Designing a minibinder against a Carnobacterium DUF2507 protein

How can a small protein grip a surface that is both greasy and charged? This site on a DUF2507 domain-containing protein from Carnobacterium sets a tryptophan and several aliphatic side chains among many acidic groups and a few basic ones. A binder has to cover nonpolar surface without stranding charges away from water or a partner. All structures and effects here come from computational prediction, and real binding may differ.

Target sequence: MTKQKTTIDLNIFEENSPLLGQTLLRDVLIPNLLGNETNEILYWAGKELARQYPLSCIEDTILFFEKASFGTLVLSKHSDHNIIYRLIGAHVEKRIKNVESVSFNLEAGFLAEQIQQQEMKYTEAFFEIDTRKRTVTITLKQDTKDLEPIEQANPFFTLTRKDDLLDK

The starting binder, 69 residues long: GLERLRQRLKAYLVRLFAHLARTERGARTPEFKARIERIADSVATNIIGKARDSPAALRAIDSFLRLVE

Predicted structure:
Amino acid sequence: MTKQKTTIDLNIFEENSPLLGQTLLRDVLIPNLLGNETNEILYWAGKELARQYPLSCIEDTILFFEKASFGTLVLSKHSDHNIIYRLIGAHVEKRIKNVESVSFNLEAGFLAEQIQQQEMKYTEAFFEIDTRKRTVTITLKQDTKDLEPIEQANPFFTLTRKDDLLDK
Amino acid sequence: GLERLRQRLKAYLVRLFAHLARTERGARTPEFKARIERIADSVATNIIGKARDSPAALRAIDSFLRLVE
């Protein structure tokens, strides 16, 4: 019995063809394979991505979001146990507008693991979508009671900046 | 048959998802391991259900599982 159909108007991406391919893979093909579990598995996959490309600071993490076309991260609140980022941008808006049940858990998991490694505090995240403004809020919750060591298997990855290339 | 293939796929997915989720708080608890099992069961069921009428797809899954087992 054929049941699942995800339809995106592909013409909304003609002027941004590289983003069309990304959207087809992450918003159409992956959910088709993973089904109802997509959101949770993407969170875990985001953490694994962060473990493969661990970044030493939040500034590099924000830069990575731009380079990967995840969107622009803007800090809204930072307290001892609660960090809130807004995720904004044209691609974010297009995904919210055009993708049914769109997930930002890849981004949330990636950010959670990066901040966990950078601060050495257990960190988990969840996202919320504001459909009117077409923005995302990623809320990170940190735990200071856990005394067990936090695993970091890979050395920090260094992003190449435009100015670095010009110095060659 | 199909149920044996589904169980082999599920077993692989349990290992994969446990690895992906290994840095989660509570990842070593029985409750978390049970959650992994349920999610792996759900995904294996979805994949096998989509492949059931394609002998080529079923052979591809079997070939993949032989490589990772």

The binder meets the site with two helices and the loop between them. Each mutant is compared with the parent sequence, the best design up to that point, and every mutation is in the binder.

1. What does A21→M do in the binder's first helix? It is expected to hurt badly. Alanine lies against the target's W44, and methionine touches the same ring without finding another partner. Nearby, binder R25 gains contact with target Y122, while binder R22 loses its contact with target R51 and its salt bridge to E151. A plausible reading is that there is little room here, so a longer side chain shifts its neighbors. The parent sequence keeps A21.

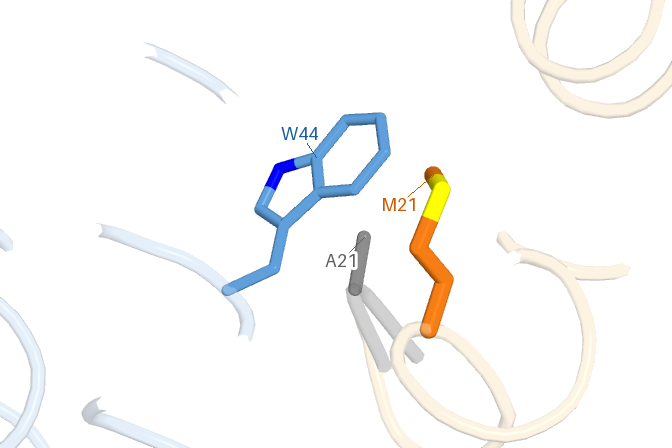
A21→M beside target W44, with the old side chain in gray, the new one in orange and target residues in blue, as in all the close-ups. Throughout, dashed lines are the polar contacts of just the one model drawn; the text goes by what most predictions agree on, which may be fewer bonds.

2. How does L20→M + R22→S, also in the first helix, fare? The pair is expected to help. M20 keeps leucine's contacts with the target's W44 and E48 and the backbone hydrogen bond to R51, and it also reaches A45. S22 gives up arginine's salt bridges to target E48 and E151, but no longer puts a positive charge beside R51, which it only grazes. Better nonpolar fit, less repulsion or both could be responsible. Both mutations enter the parent sequence.

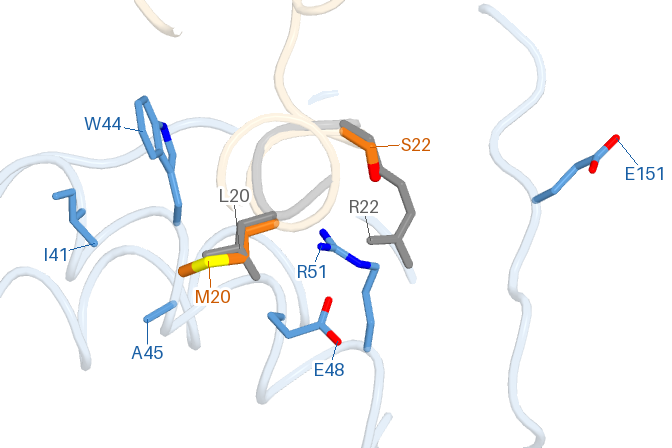
L20→M + R22→S with target I41, W44, A45, E48, R51 and E151.

3. What follows from M20→D + I39→Y, one mutation in each helix? A large loss is expected, and the model can no longer place the binder reliably. In the parent sequence, M20 covers the target's W44, A45 and E48, while I39 sits among E37, E40, I41 and W44. Aspartate would bring a negative charge close to E48, and tyrosine might overfill the space isoleucine occupies. Either could be to blame, and neither is kept.

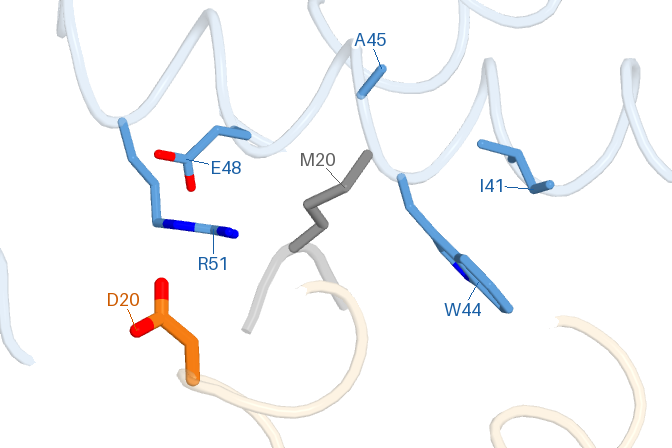
M20→D, laid onto the parent sequence's pose, with target I41, W44, A45, E48 and R51.

4. What about V43→I, which adds a carbon in the second helix? This is expected to hurt. Valine touches the target's E37, and isoleucine extends that contact to L34 and I41. The extra nonpolar contact looks attractive, so the contacts do not explain the result, although crowding is possible. V43 stays.

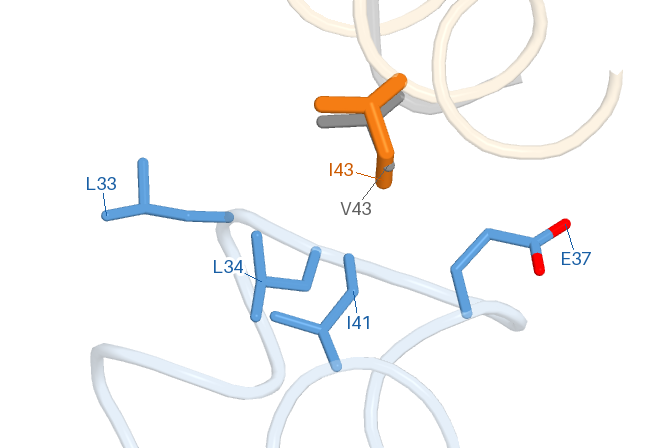
V43→I with target L33, L34, E37 and I41.

5. Does F32→A + S42→I, both in the second helix, make a difference? Yes, the mutant is expected to hurt. F32 rests against the target's W44, whereas alanine makes no lasting contact. I42 still touches target E37 but cannot supply serine's hydrogen bond to it. The binder's loop also loses backbone hydrogen bonds to target Q116 and E124. Lost aromatic cover and a lost polar partner are both plausible costs, and this mutant cannot separate them. The parent sequence stands.

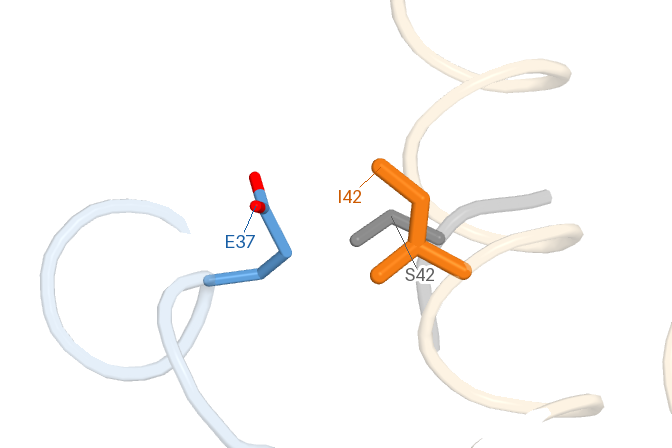
S42→I beside target E37.

6. What happens with A21→E? The change is expected to hurt severely, leaving no dependable bound arrangement. Alanine's methyl group against the target's W44 gives way to a longer, charged side chain that is costly to shield from water. Since uncharged methionine also fares poorly here, size may be the shared problem, with charge an added burden. Alanine is retained.

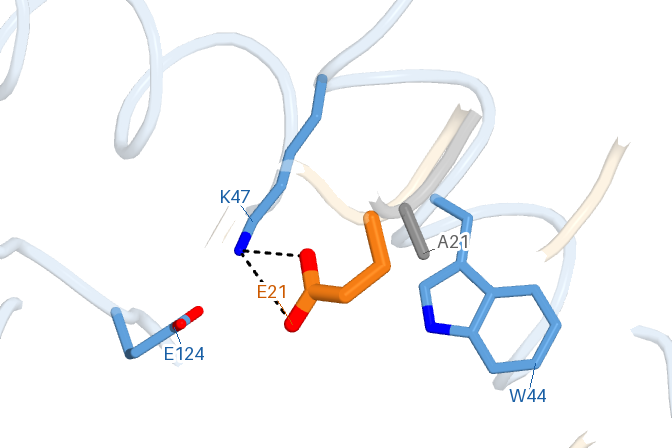
A21→E with target W44, K47 and E124.

7. How does the first helix take F17→N? Asparagine is expected to hurt. Phenylalanine spans the target's I41 and W44, but the smaller amide touches only W44. This nonpolar patch probably favors a broad hydrophobic ring over a polar group that gains no hydrogen bond to the target. F17 remains.

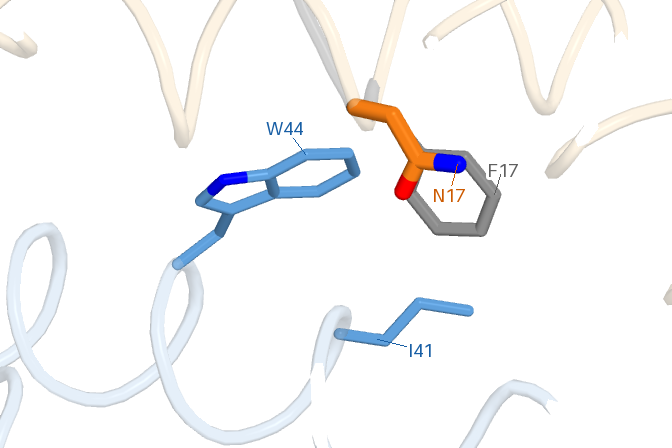
F17→N with target I41 and W44.

8. Farther along the second helix, what is the effect of N46→R? Here the mutation is expected to help. Asparagine hydrogen-bonds to the backbone of the target's L33. Arginine keeps that bond, adds one to the backbone of N32, and lies along L34 and G35. The end of a target helix offers backbone carbonyls, which likely suit a long, positively charged hydrogen-bond donor. R46 joins the parent sequence.

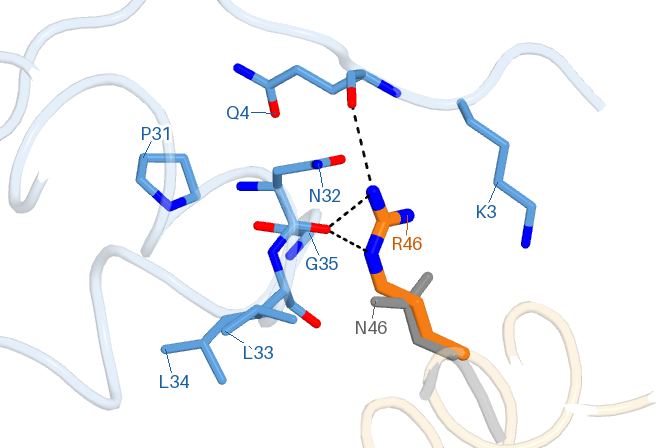
N46→R with target K3, Q4, P31, N32, L33, L34 and G35.

9. In the loop, what comes of E24→F + R25→E? Together they are expected to hurt greatly, and the prediction settles on no trustworthy complex. In the parent sequence, E24 hydrogen-bonds to the target's W44 and pairs with K47, though it lies near the like charge of E124. R25 forms a salt bridge with target D143 and a backbone hydrogen bond to E124. Reversing its charge would probably turn attraction into repulsion, but the rigid ring at 24 may also fit poorly. Both mutations are dropped.

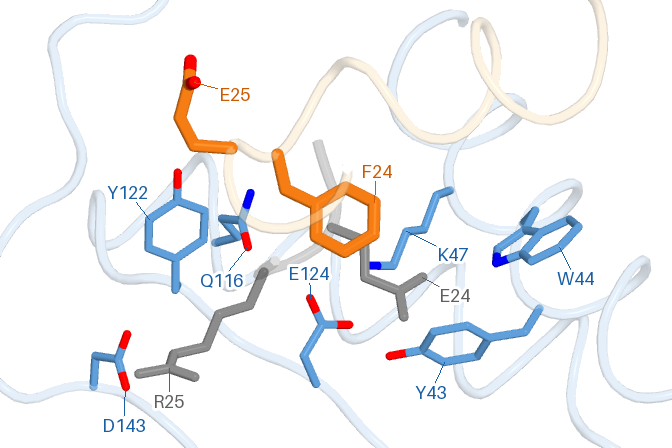
E24→F + R25→E, laid onto the parent sequence's pose, with target Y43, W44, K47, Q116, Y122, E124 and D143.

10. Does K50→R in the second helix matter? Little change is expected. Lysine only brushes the target's N32, and arginine does the same. Both are long and positive, and this position seems too peripheral for their different tips to count. The parent sequence keeps K50.

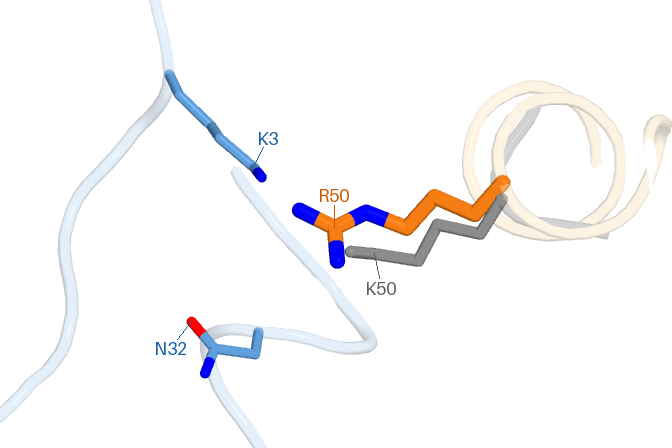
K50→R with target K3 and N32.

11. What does R25→P do to the loop? Proline is expected to hurt a great deal. It still touches the target's E124, but loses the salt bridge to D143, the contact with Y122 and the backbone hydrogen bond to E124. Binder T23 and E24 also lose hydrogen bonds, to target Q116 and W44 respectively. Proline has no charge or backbone NH and restricts the chain's shape, so it probably both removes an anchor and distorts the loop. R25 is kept.

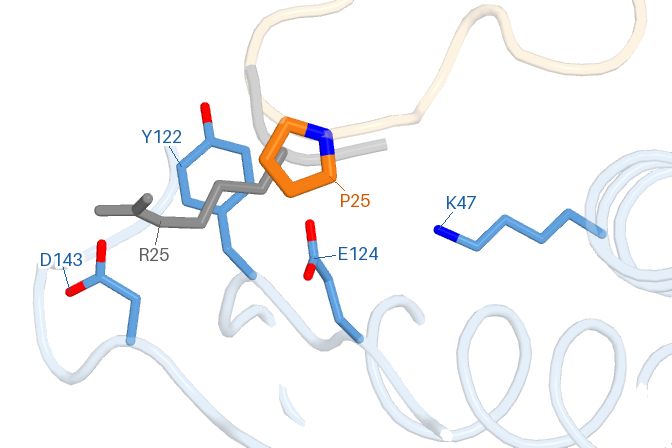
R25→P with target K47, Y122, E124 and D143.

12. How does I39→M in the second helix compare? The swap is expected to hurt. Both side chains contact the target's E37, E40, I41 and W44, so the partners alone give no explanation. Compact, branched isoleucine may fill this space better than flexible methionine. I39 stays in place.

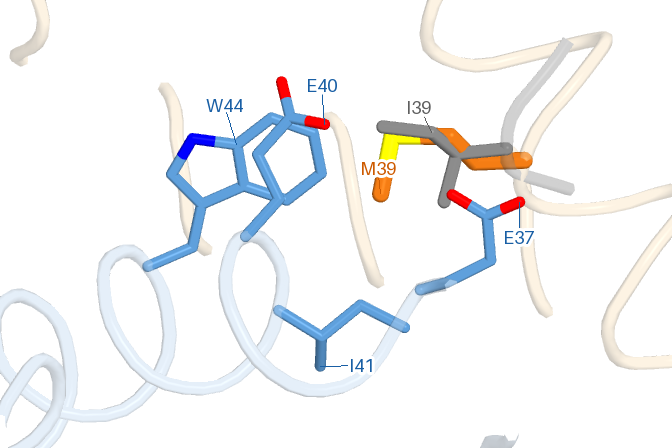
I39→M with target E37, E40, I41 and W44.

13. What does A21→E do now that the parent sequence carries R46? Again it is expected to hurt severely, with no reliable placement of the binder. The added bonding at binder position 46 apparently cannot offset a long, charged side chain where alanine meets the target's W44. A21 remains.

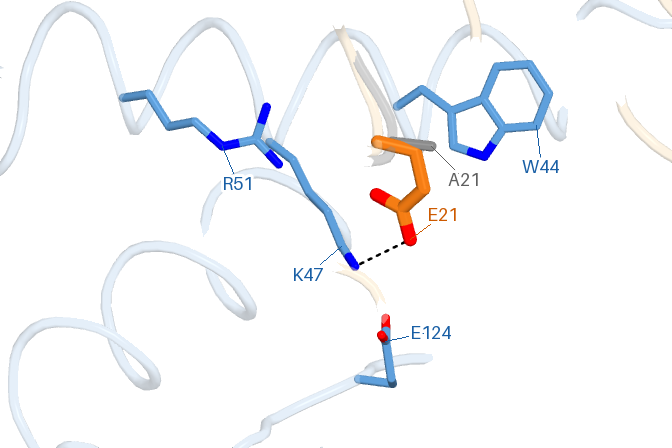
A21→E with target W44, K47, R51 and E124.

14. And R25→K in the loop? The expected effect is roughly neutral. Lysine loses some of arginine's close contact with the target's E124 and D143, but preserves the salt bridge to D143, the backbone hydrogen bond to E124 and the contact with Y122. Set beside proline, this suggests that a positive charge and an ordinary backbone matter more than arginine's particular tip. The parent sequence continues with R25.

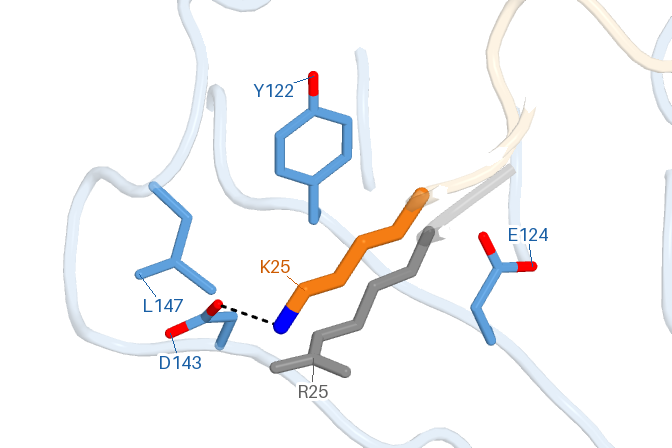
R25→K with target Y122, E124, D143 and L147.

15. Next door, what is the result of E24→M? It is expected to help. Methionine gives up glutamate's salt bridge to the target's K47 and hydrogen bond to W44, and instead lies against Y43, K47 and E124. The loop's bonding shifts too: binder R25 trades its backbone hydrogen bond to target E124 for one to Y122, and binder T23 loses its bond to Q116. Removing a negative charge beside E124 while covering nonpolar surface probably outweighs the losses. M24 is carried into the parent sequence.

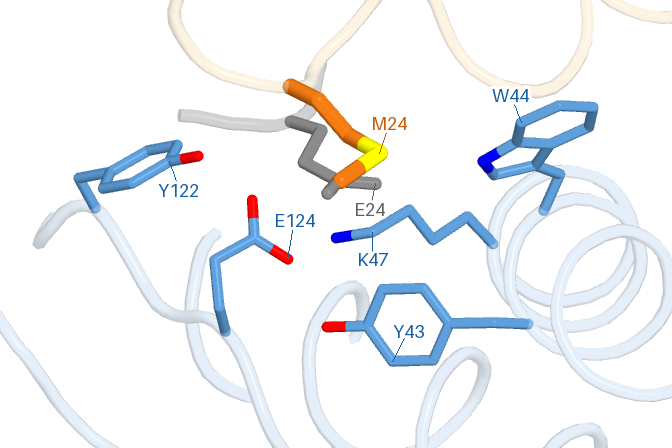
E24→M with target Y43, W44, K47, Y122 and E124.

16. What does I36→V change in the second helix? It is expected to make little difference. Valine still touches the target's W44, and although binder R25 loses some close contact with target D143, their salt bridge persists. Either branched nonpolar side chain seems adequate here. I36 is retained.

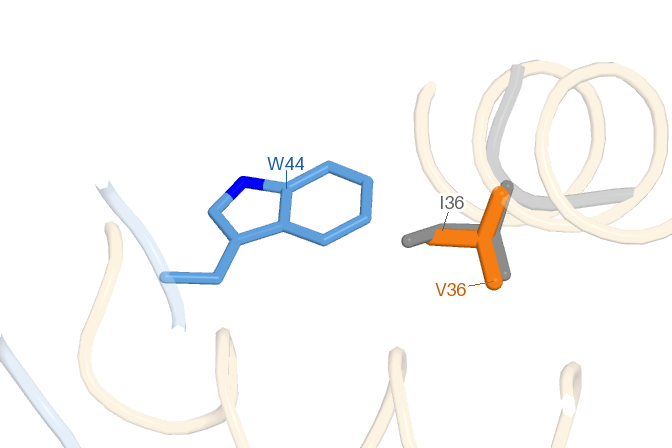
I36→V beside target W44.

17. How does R35→F, in the same helix, turn out? This mutation is expected to hurt. Phenylalanine still touches the target's E40 and newly reaches W44, but arginine's salt bridge to E40 disappears. Binder I39 also loses contact with E40, and several hydrogen bonds elsewhere rearrange. A charged partner for E40 appears to be worth more than another ring against the tryptophan. R35 stays.

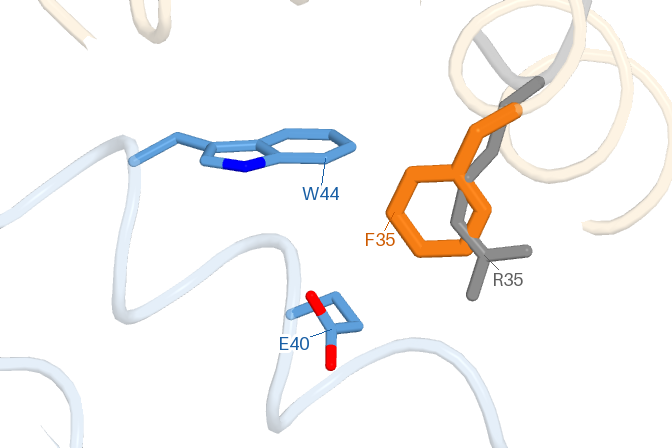
R35→F with target E40 and W44.

The best design overall carries L20→M + R22→S + E24→M + N46→R. It is predicted to be far better than the starting binder, and its interface is modelled with confidence.

Final sequence: GLERLRQRLKAYLVRLFAHMASTMRGARTPEFKARIERIADSVATRIIGKARDSPAALRAIDSFLRLVE

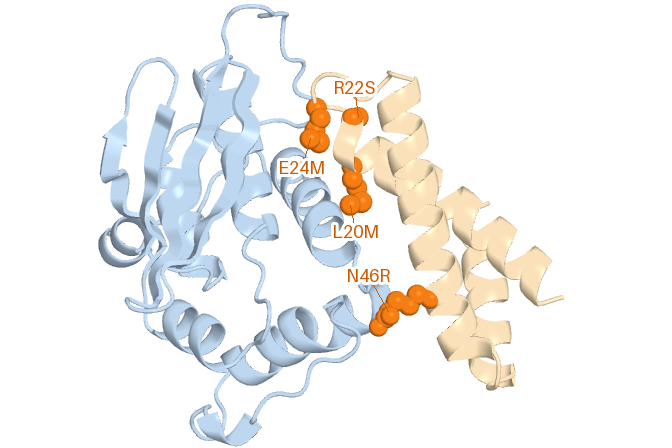
The whole final complex, with the target in pale blue, the binder in pale orange and the side chains that differ from the start as orange spheres.

What, then, does this target want? The predictions favor a closely fitted nonpolar cover over its W44 and I41. In the binder, that means a large hydrophobic side chain at 17, a small alanine at 21, isoleucine at 39, and isoleucine or valine at 36. Methionine at 20 is favored together with serine at 22, though their separate contributions are unknown. At 24, uncharged methionine suits the surface formed by target Y43, K47 and E124.

Around that center, the predictions favor well-placed positive charges: binder R35 for target E40, arginine or lysine at 25 for target D143, and binder R46 for the target backbone near N32. The final model also has hydrogen bonds from binder T23 to target R51 and E113, and from binder S42 to target E37, though neither position is tested alone.

The predictions argue against long side chains at binder position 21, a small polar one at 17, proline at 25, methionine at 39, extra bulk at 43 and an aromatic ring in place of the charge at 35. On this surface, fit and charge matching appear to count for more than simply touching additional residues.